Engineer: The target is a tetratricopeptide repeat-containing protein from Myroides marinus.

Target sequence: MSIECIRHIENSCEIKQRLALEQESQNNYTVAINYYLEALGRIELLCSSYNAYIELGPSLYIQYIETSLKLAKLYKKEDHYDKYHAVIHKIKSFIINLKSTLNNNKTILNQLNSITEKIN

Starting binder: SKEEISKKVAKEYLEILEEKAKKVKDDDPDDDDADFVIKYVKKLAEKEEVKSIDDLIMALIKIEQEIDNQILKKIIMALAKSLAAILKKLD

Analyst: All structures and binding effects here are predictions from modelled interfaces, not measurements.

Engineer: What does M58A, in the binder's third helix, do?

Analyst: It is predicted to impair binding severely. Methionine lies against the target's Glu4, Cys5 and His8, while alanine keeps only the backbone hydrogen bond to His8. The lost side-chain packing is the likely cost.

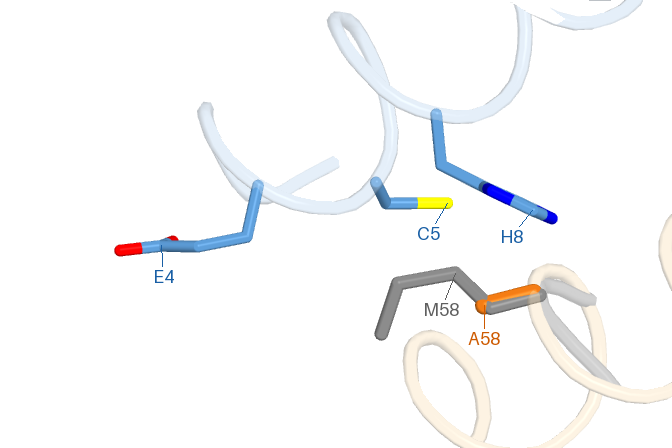
M58A beside target Glu4, Cys5 and His8, with the old side chain gray, the new one orange and target residues blue. Only one of the repeated predictions is pictured each time, with dashes for its possible hydrogen bonds; the discussion ignores those that don't recur across predictions.

Engineer: And D54P, in the same helix?

Analyst: The modelled interaction gets much weaker. Aspartate rests against target Met1, Ser2 and Cys5 and hydrogen-bonds to Ser2's backbone. Proline only grazes them, and binder Met58 loses its bond to target His8. Proline may also distort the helix.

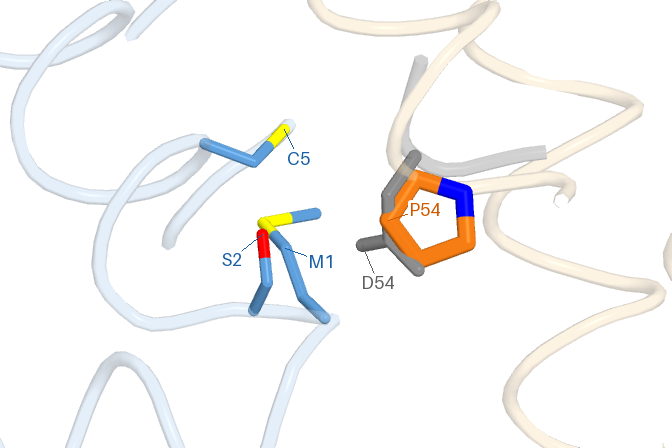
D54P with target Met1, Ser2 and Cys5.

Engineer: What about D91Y, at the binder's tail?

Analyst: The prediction hardly moves. Aspartate only brushes target Met1, and tyrosine finds no lasting contact. The starting design remains the baseline.

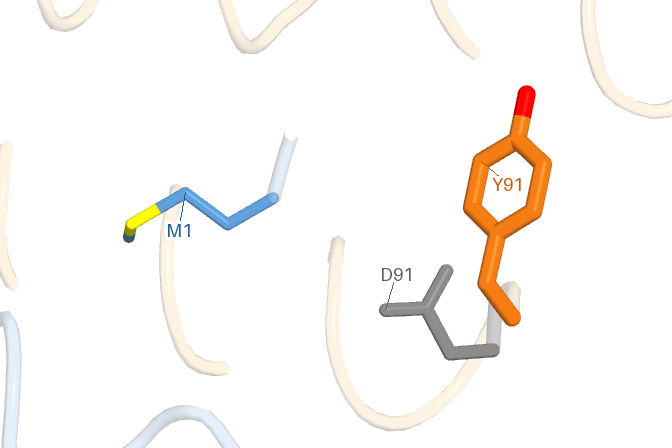
D91Y with target Met1.

Engineer: Suppose E64N in helix three comes with K88Y in helix four.

Analyst: The pair comes out behind in the prediction. Binder Glu64's salt bridges to target Lys16 and Arg42 give way to a hydrogen bond with Arg42, which also loses contact with binder Ile61. Either residue at 88 just skims target Ser48. The lost negative charge is a plausible cause, though neither mutation is isolated.

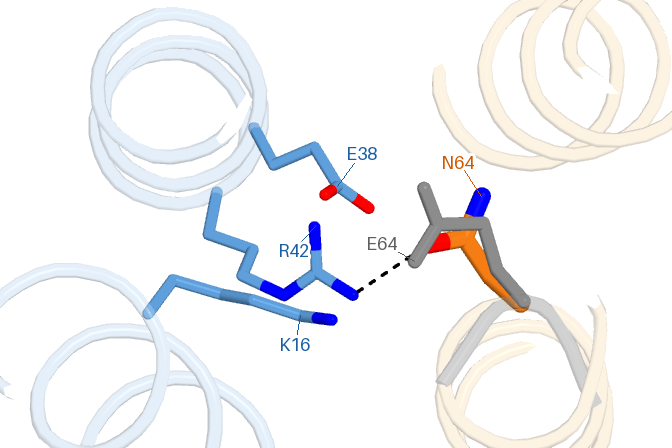
E64N with target Lys16, Glu38 and Arg42.

Engineer: How does M58E fare?

Analyst: Predicted binding drops sharply. Glutamate contacts only target His8, while binder Asp54 and Ile61 lose their packing against target Cys5 and Arg42, respectively. A carboxylate probably suits this spot poorly, with the target's Glu4 nearby.

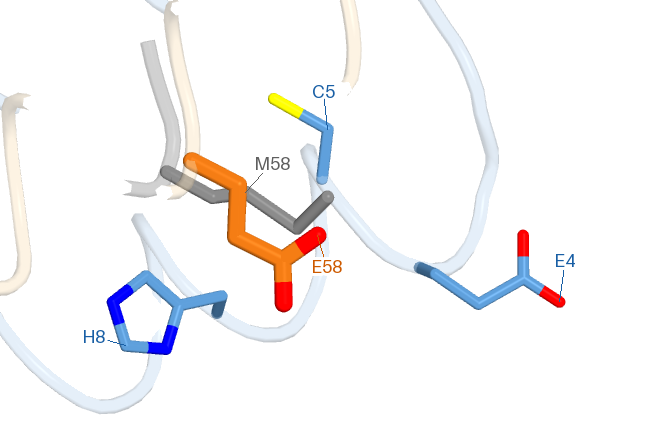
M58E with target Glu4, Cys5 and His8.

Engineer: And K88E?

Analyst: It is predicted to improve binding and joins the baseline. Lysine scarcely reaches target Ser48, whereas glutamate settles against Ser49 in the adjoining loop. No salt bridge appears, so the gain may reflect a better fit to this polar patch.

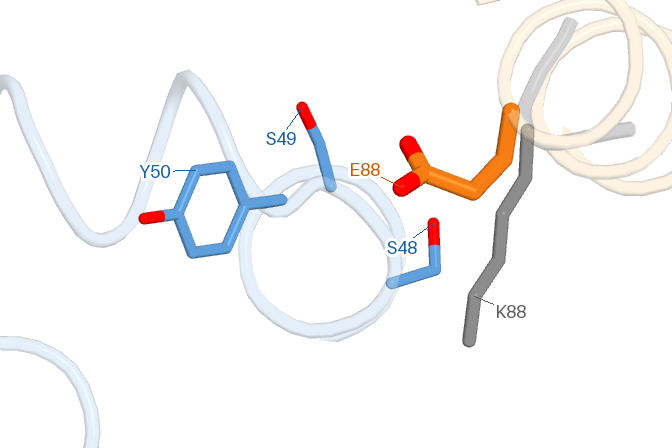
K88E with target Ser48, Ser49 and Tyr50.

Engineer: What happens with E64F and Q65S, neighbours in helix three?

Analyst: They fall far behind in the prediction, and the binder cannot be placed reliably. Phenylalanine cannot make Glu64's salt bridges to target Lys16 and Arg42, and serine may be too short to reach target Ser12 as Gln65 does. Without a trustworthy structure, that remains inference.

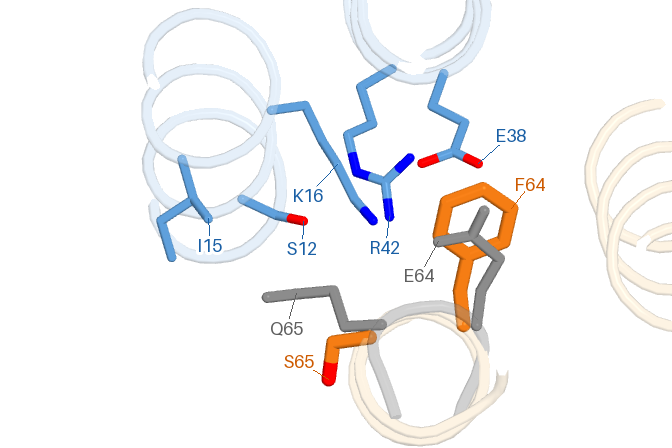
E64F and Q65S laid onto the earlier pose, with target Ser12, Ile15, Lys16, Glu38 and Arg42.

Engineer: What about Q65D alone?

Analyst: Predicted binding is about level, so it is not kept. Aspartate retains the hydrogen bond to target Ser12 and adds salt bridges to Lys16 and Arg42. The contacts don't explain why these bring no gain.

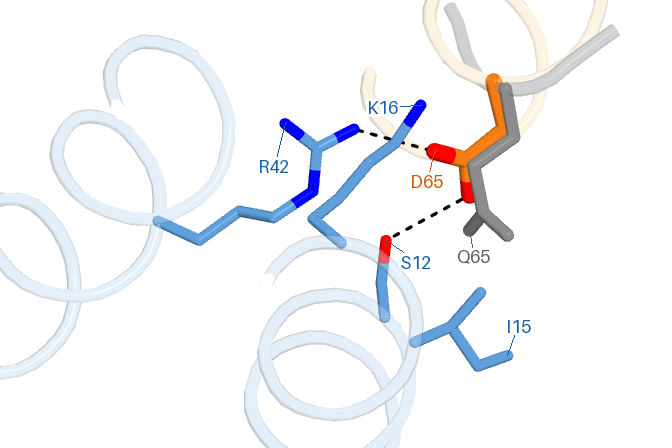
Q65D with target Ser12, Ile15, Lys16 and Arg42.

Engineer: And E64Q?

Analyst: The modelled interaction weakens. Glutamine hydrogen-bonds to target Arg42, but the salt bridges are gone, and new packing between binder Lys81 and target Glu44 does not compensate. Since glutamine is nearly glutamate's size, this points to charge as what matters at 64.

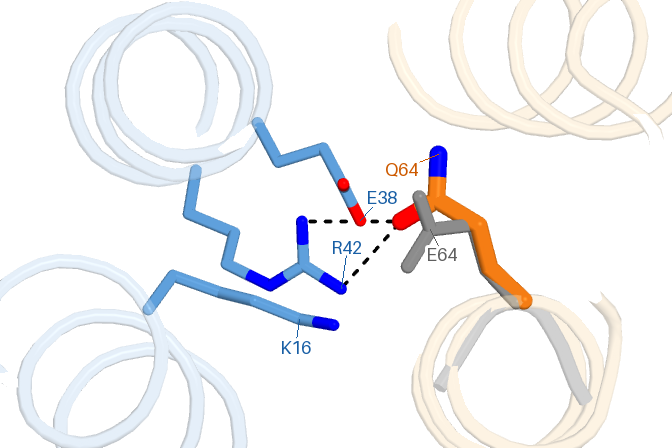
E64Q with target Lys16, Glu38 and Arg42.

Engineer: This round pairs E64L with L87F in helix four. How does it do?

Analyst: It is predicted to impair binding greatly. Leucine makes only glancing contact with target Lys16, Glu38 and Arg42, while phenylalanine still rests on target Met1. Binder Asp54 and Asp91 lose contacts with Met1, among other shifts. A hydrocarbon facing charged residues is a likely problem, but L87F could contribute.

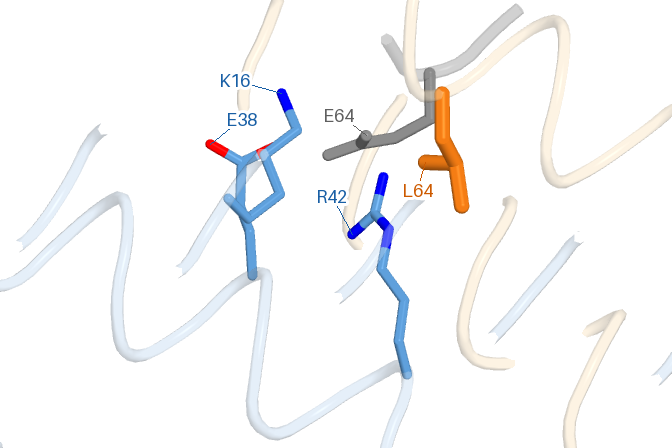
E64L with target Lys16, Glu38 and Arg42.

Engineer: What about M58H with K62S, a helical turn along?

Analyst: The prediction is essentially unchanged, and the baseline stays. Histidine covers target Cys5 and His8, though not Glu4, and serine hydrogen-bonds to His8, which lysine only brushed. A ring may partly substitute for methionine, or the two mutations may offset each other.

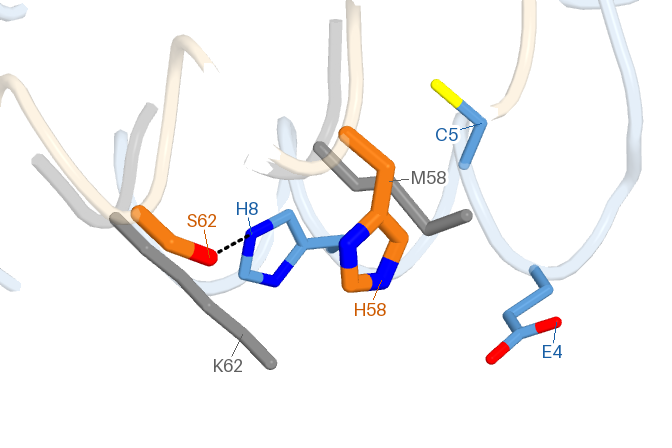
M58H and K62S with target Glu4, Cys5 and His8.

Engineer: And I61V, also in helix three?

Analyst: It comes out behind in the prediction. Isoleucine spans target His8 and Arg42, but valine reaches only His8. Binder Glu64 also loses its salt bridge to target Lys16, although binder Gln65 now leans on that lysine. Isoleucine's extra carbon seems to provide useful reach.

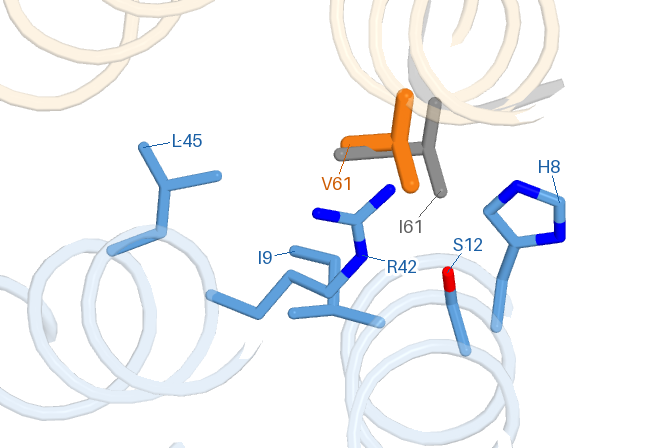
I61V with target His8, Ile9, Ser12, Arg42 and Leu45.

Engineer: What do E64D and Q65D do together?

Analyst: The modelled interaction gets stronger, and both join K88E in the baseline. Binder Asp64 keeps the salt bridge to target Arg42 but gives up Lys16, and stays near the like-charged Glu38. Binder Asp65 bridges to both basic residues while holding target Ser12. Q65D alone was neutral, so the aspartates may cooperate, but E64D has no round of its own to settle that.

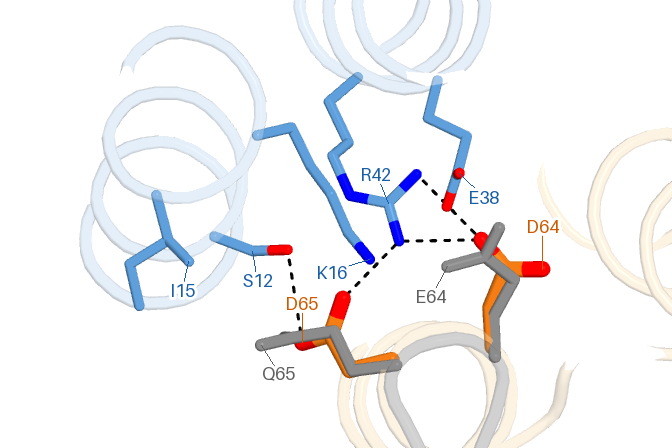
E64D and Q65D with target Ser12, Ile15, Lys16, Glu38 and Arg42.

Engineer: From there, how about K62T with D65A?

Analyst: Predicted binding holds about steady, and neither is carried forward. Alanine gives up the bonds to target Ser12, Lys16 and Arg42. Threonine replaces lysine's packing against target His8 with a hydrogen bond, and binder Ile61 gains target Leu45. Either these compensate, or Asp65 matters less than its contacts suggest.

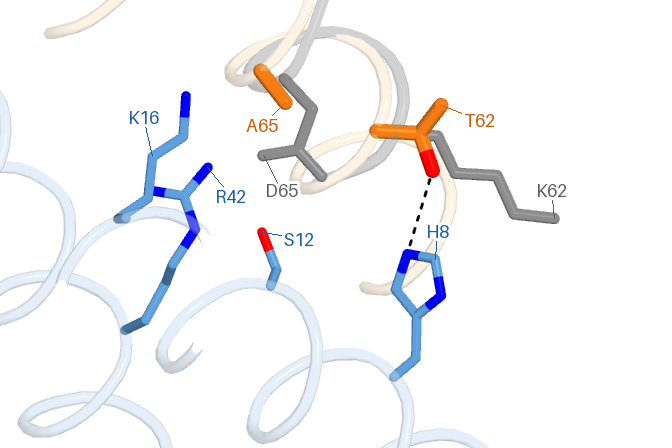
K62T and D65A with target His8, Ser12, Lys16 and Arg42.

Engineer: And M77D with A84I, both in helix four?

Analyst: They come out far behind in the prediction, and the binder shifts position. Residue 77 leaves target Gly41 and Leu45 to hydrogen-bond with Ser2. Residue 84, previously just skimming target Met1, Leu45 and Ser48, now lies against His8 and Ile9. Charge on a nonpolar patch, added bulk, or both may disfavor the original arrangement.

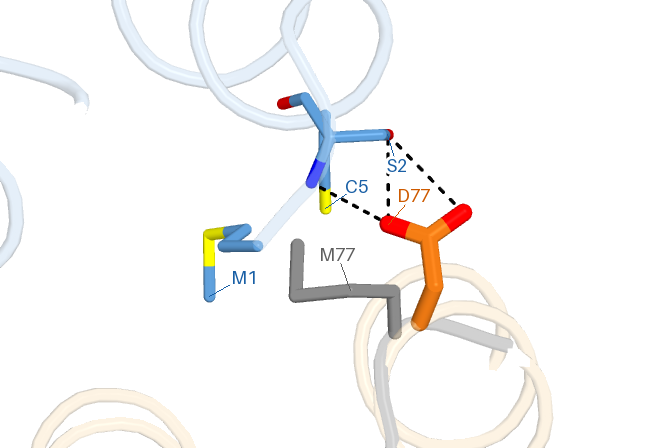
M77D with target Met1, Ser2 and Cys5, the old binder laid onto the new pose.

Engineer: What about M77W with E88L?

Analyst: The modelled interaction becomes much weaker. Tryptophan still covers target Gly41 and Leu45, though binder Lys73 loses its packing against target Glu38. Leucine forfeits glutamate's contact with target Ser49 and its hydrogen bond to Tyr50's backbone. That loss may be responsible, but so may tryptophan's bulk.

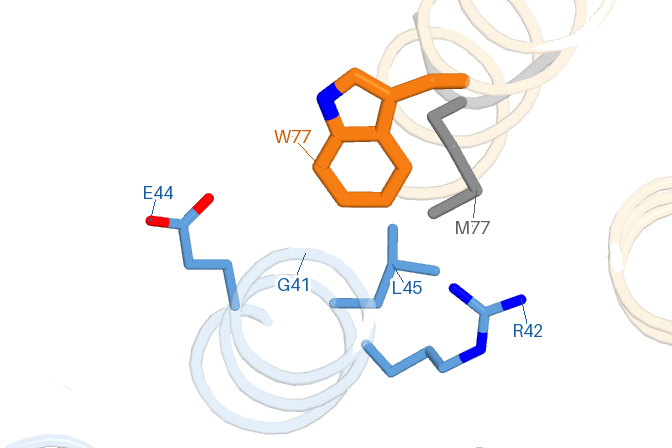
M77W with target Gly41, Arg42, Glu44 and Leu45.

Engineer: How does I61N do alongside K73I, in helix four?

Analyst: The pair is predicted to impair binding heavily, leaving no dependable placement. In the baseline, binder Ile61 lies against target His8, and binder Lys73 forms a salt bridge with target Glu38. Losing either the nonpolar surface or the positive charge could explain it.

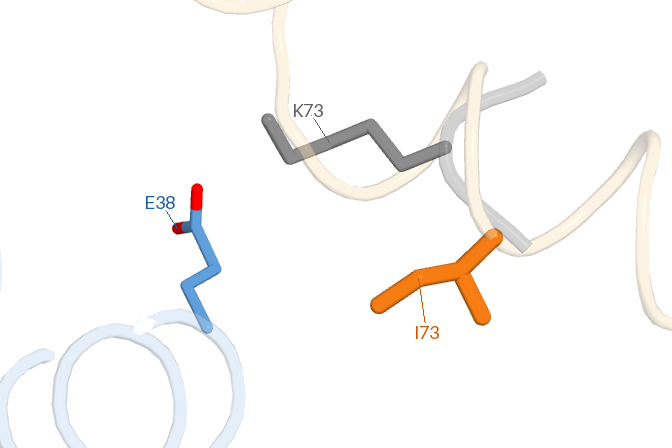
K73I laid onto the earlier pose, with target Glu38.

Engineer: And M58Y?

Analyst: It roughly ties in the prediction and is not kept. Tyrosine reproduces methionine's contacts with target Glu4, Cys5 and His8, suggesting that another large, uncharged side chain can serve here.

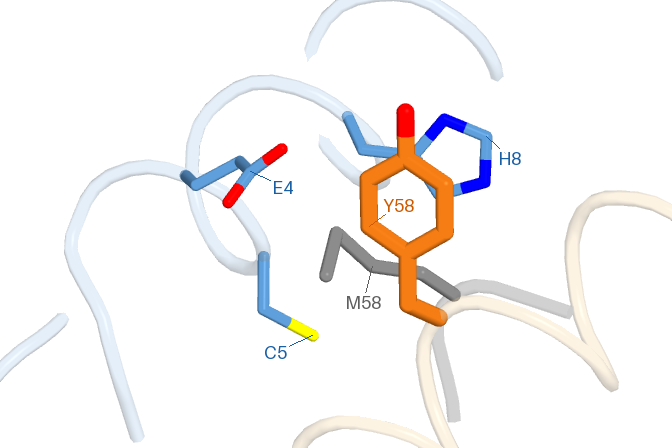
M58Y with target Glu4, Cys5 and His8.

Engineer: Which design is best overall?

Analyst: The one carrying E64D, Q65D and K88E, which is predicted to bind better than the start and has a confidently modelled interface: SKEEISKKVAKEYLEILEEKAKKVKDDDPDDDDADFVIKYVKKLAEKEEVKSIDDLIMALIKIDDEIDNQILKKIIMALAKSLAAILEKLD

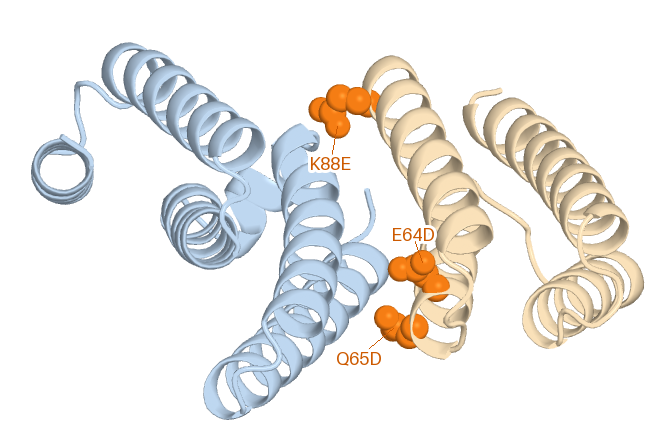
The final complex, with the target pale blue, the binder pale orange and the side chains of E64D, Q65D and K88E as orange spheres.

Engineer: So what does this target want from a binder?

Analyst: Along binder helix three, the predictions favor Asp54 against the target's N-terminus, a large uncharged residue at 58 over target Cys5 and His8, and isoleucine at 61. They favor an acid at 64 facing target Arg42, with aspartates at both 64 and 65 coming out ahead, though 65 appears more tolerant.

In helix four, they favor glutamate at 88 beside target Ser49 and Tyr50. Binder Met77 over target Gly41 and Leu45, and binder Lys73 opposite target Glu38, look worth keeping, though that evidence comes from paired mutations. The predictions argue against proline at 54, alanine or glutamate at 58, a shorter side chain at 61, and removing the charge at 64.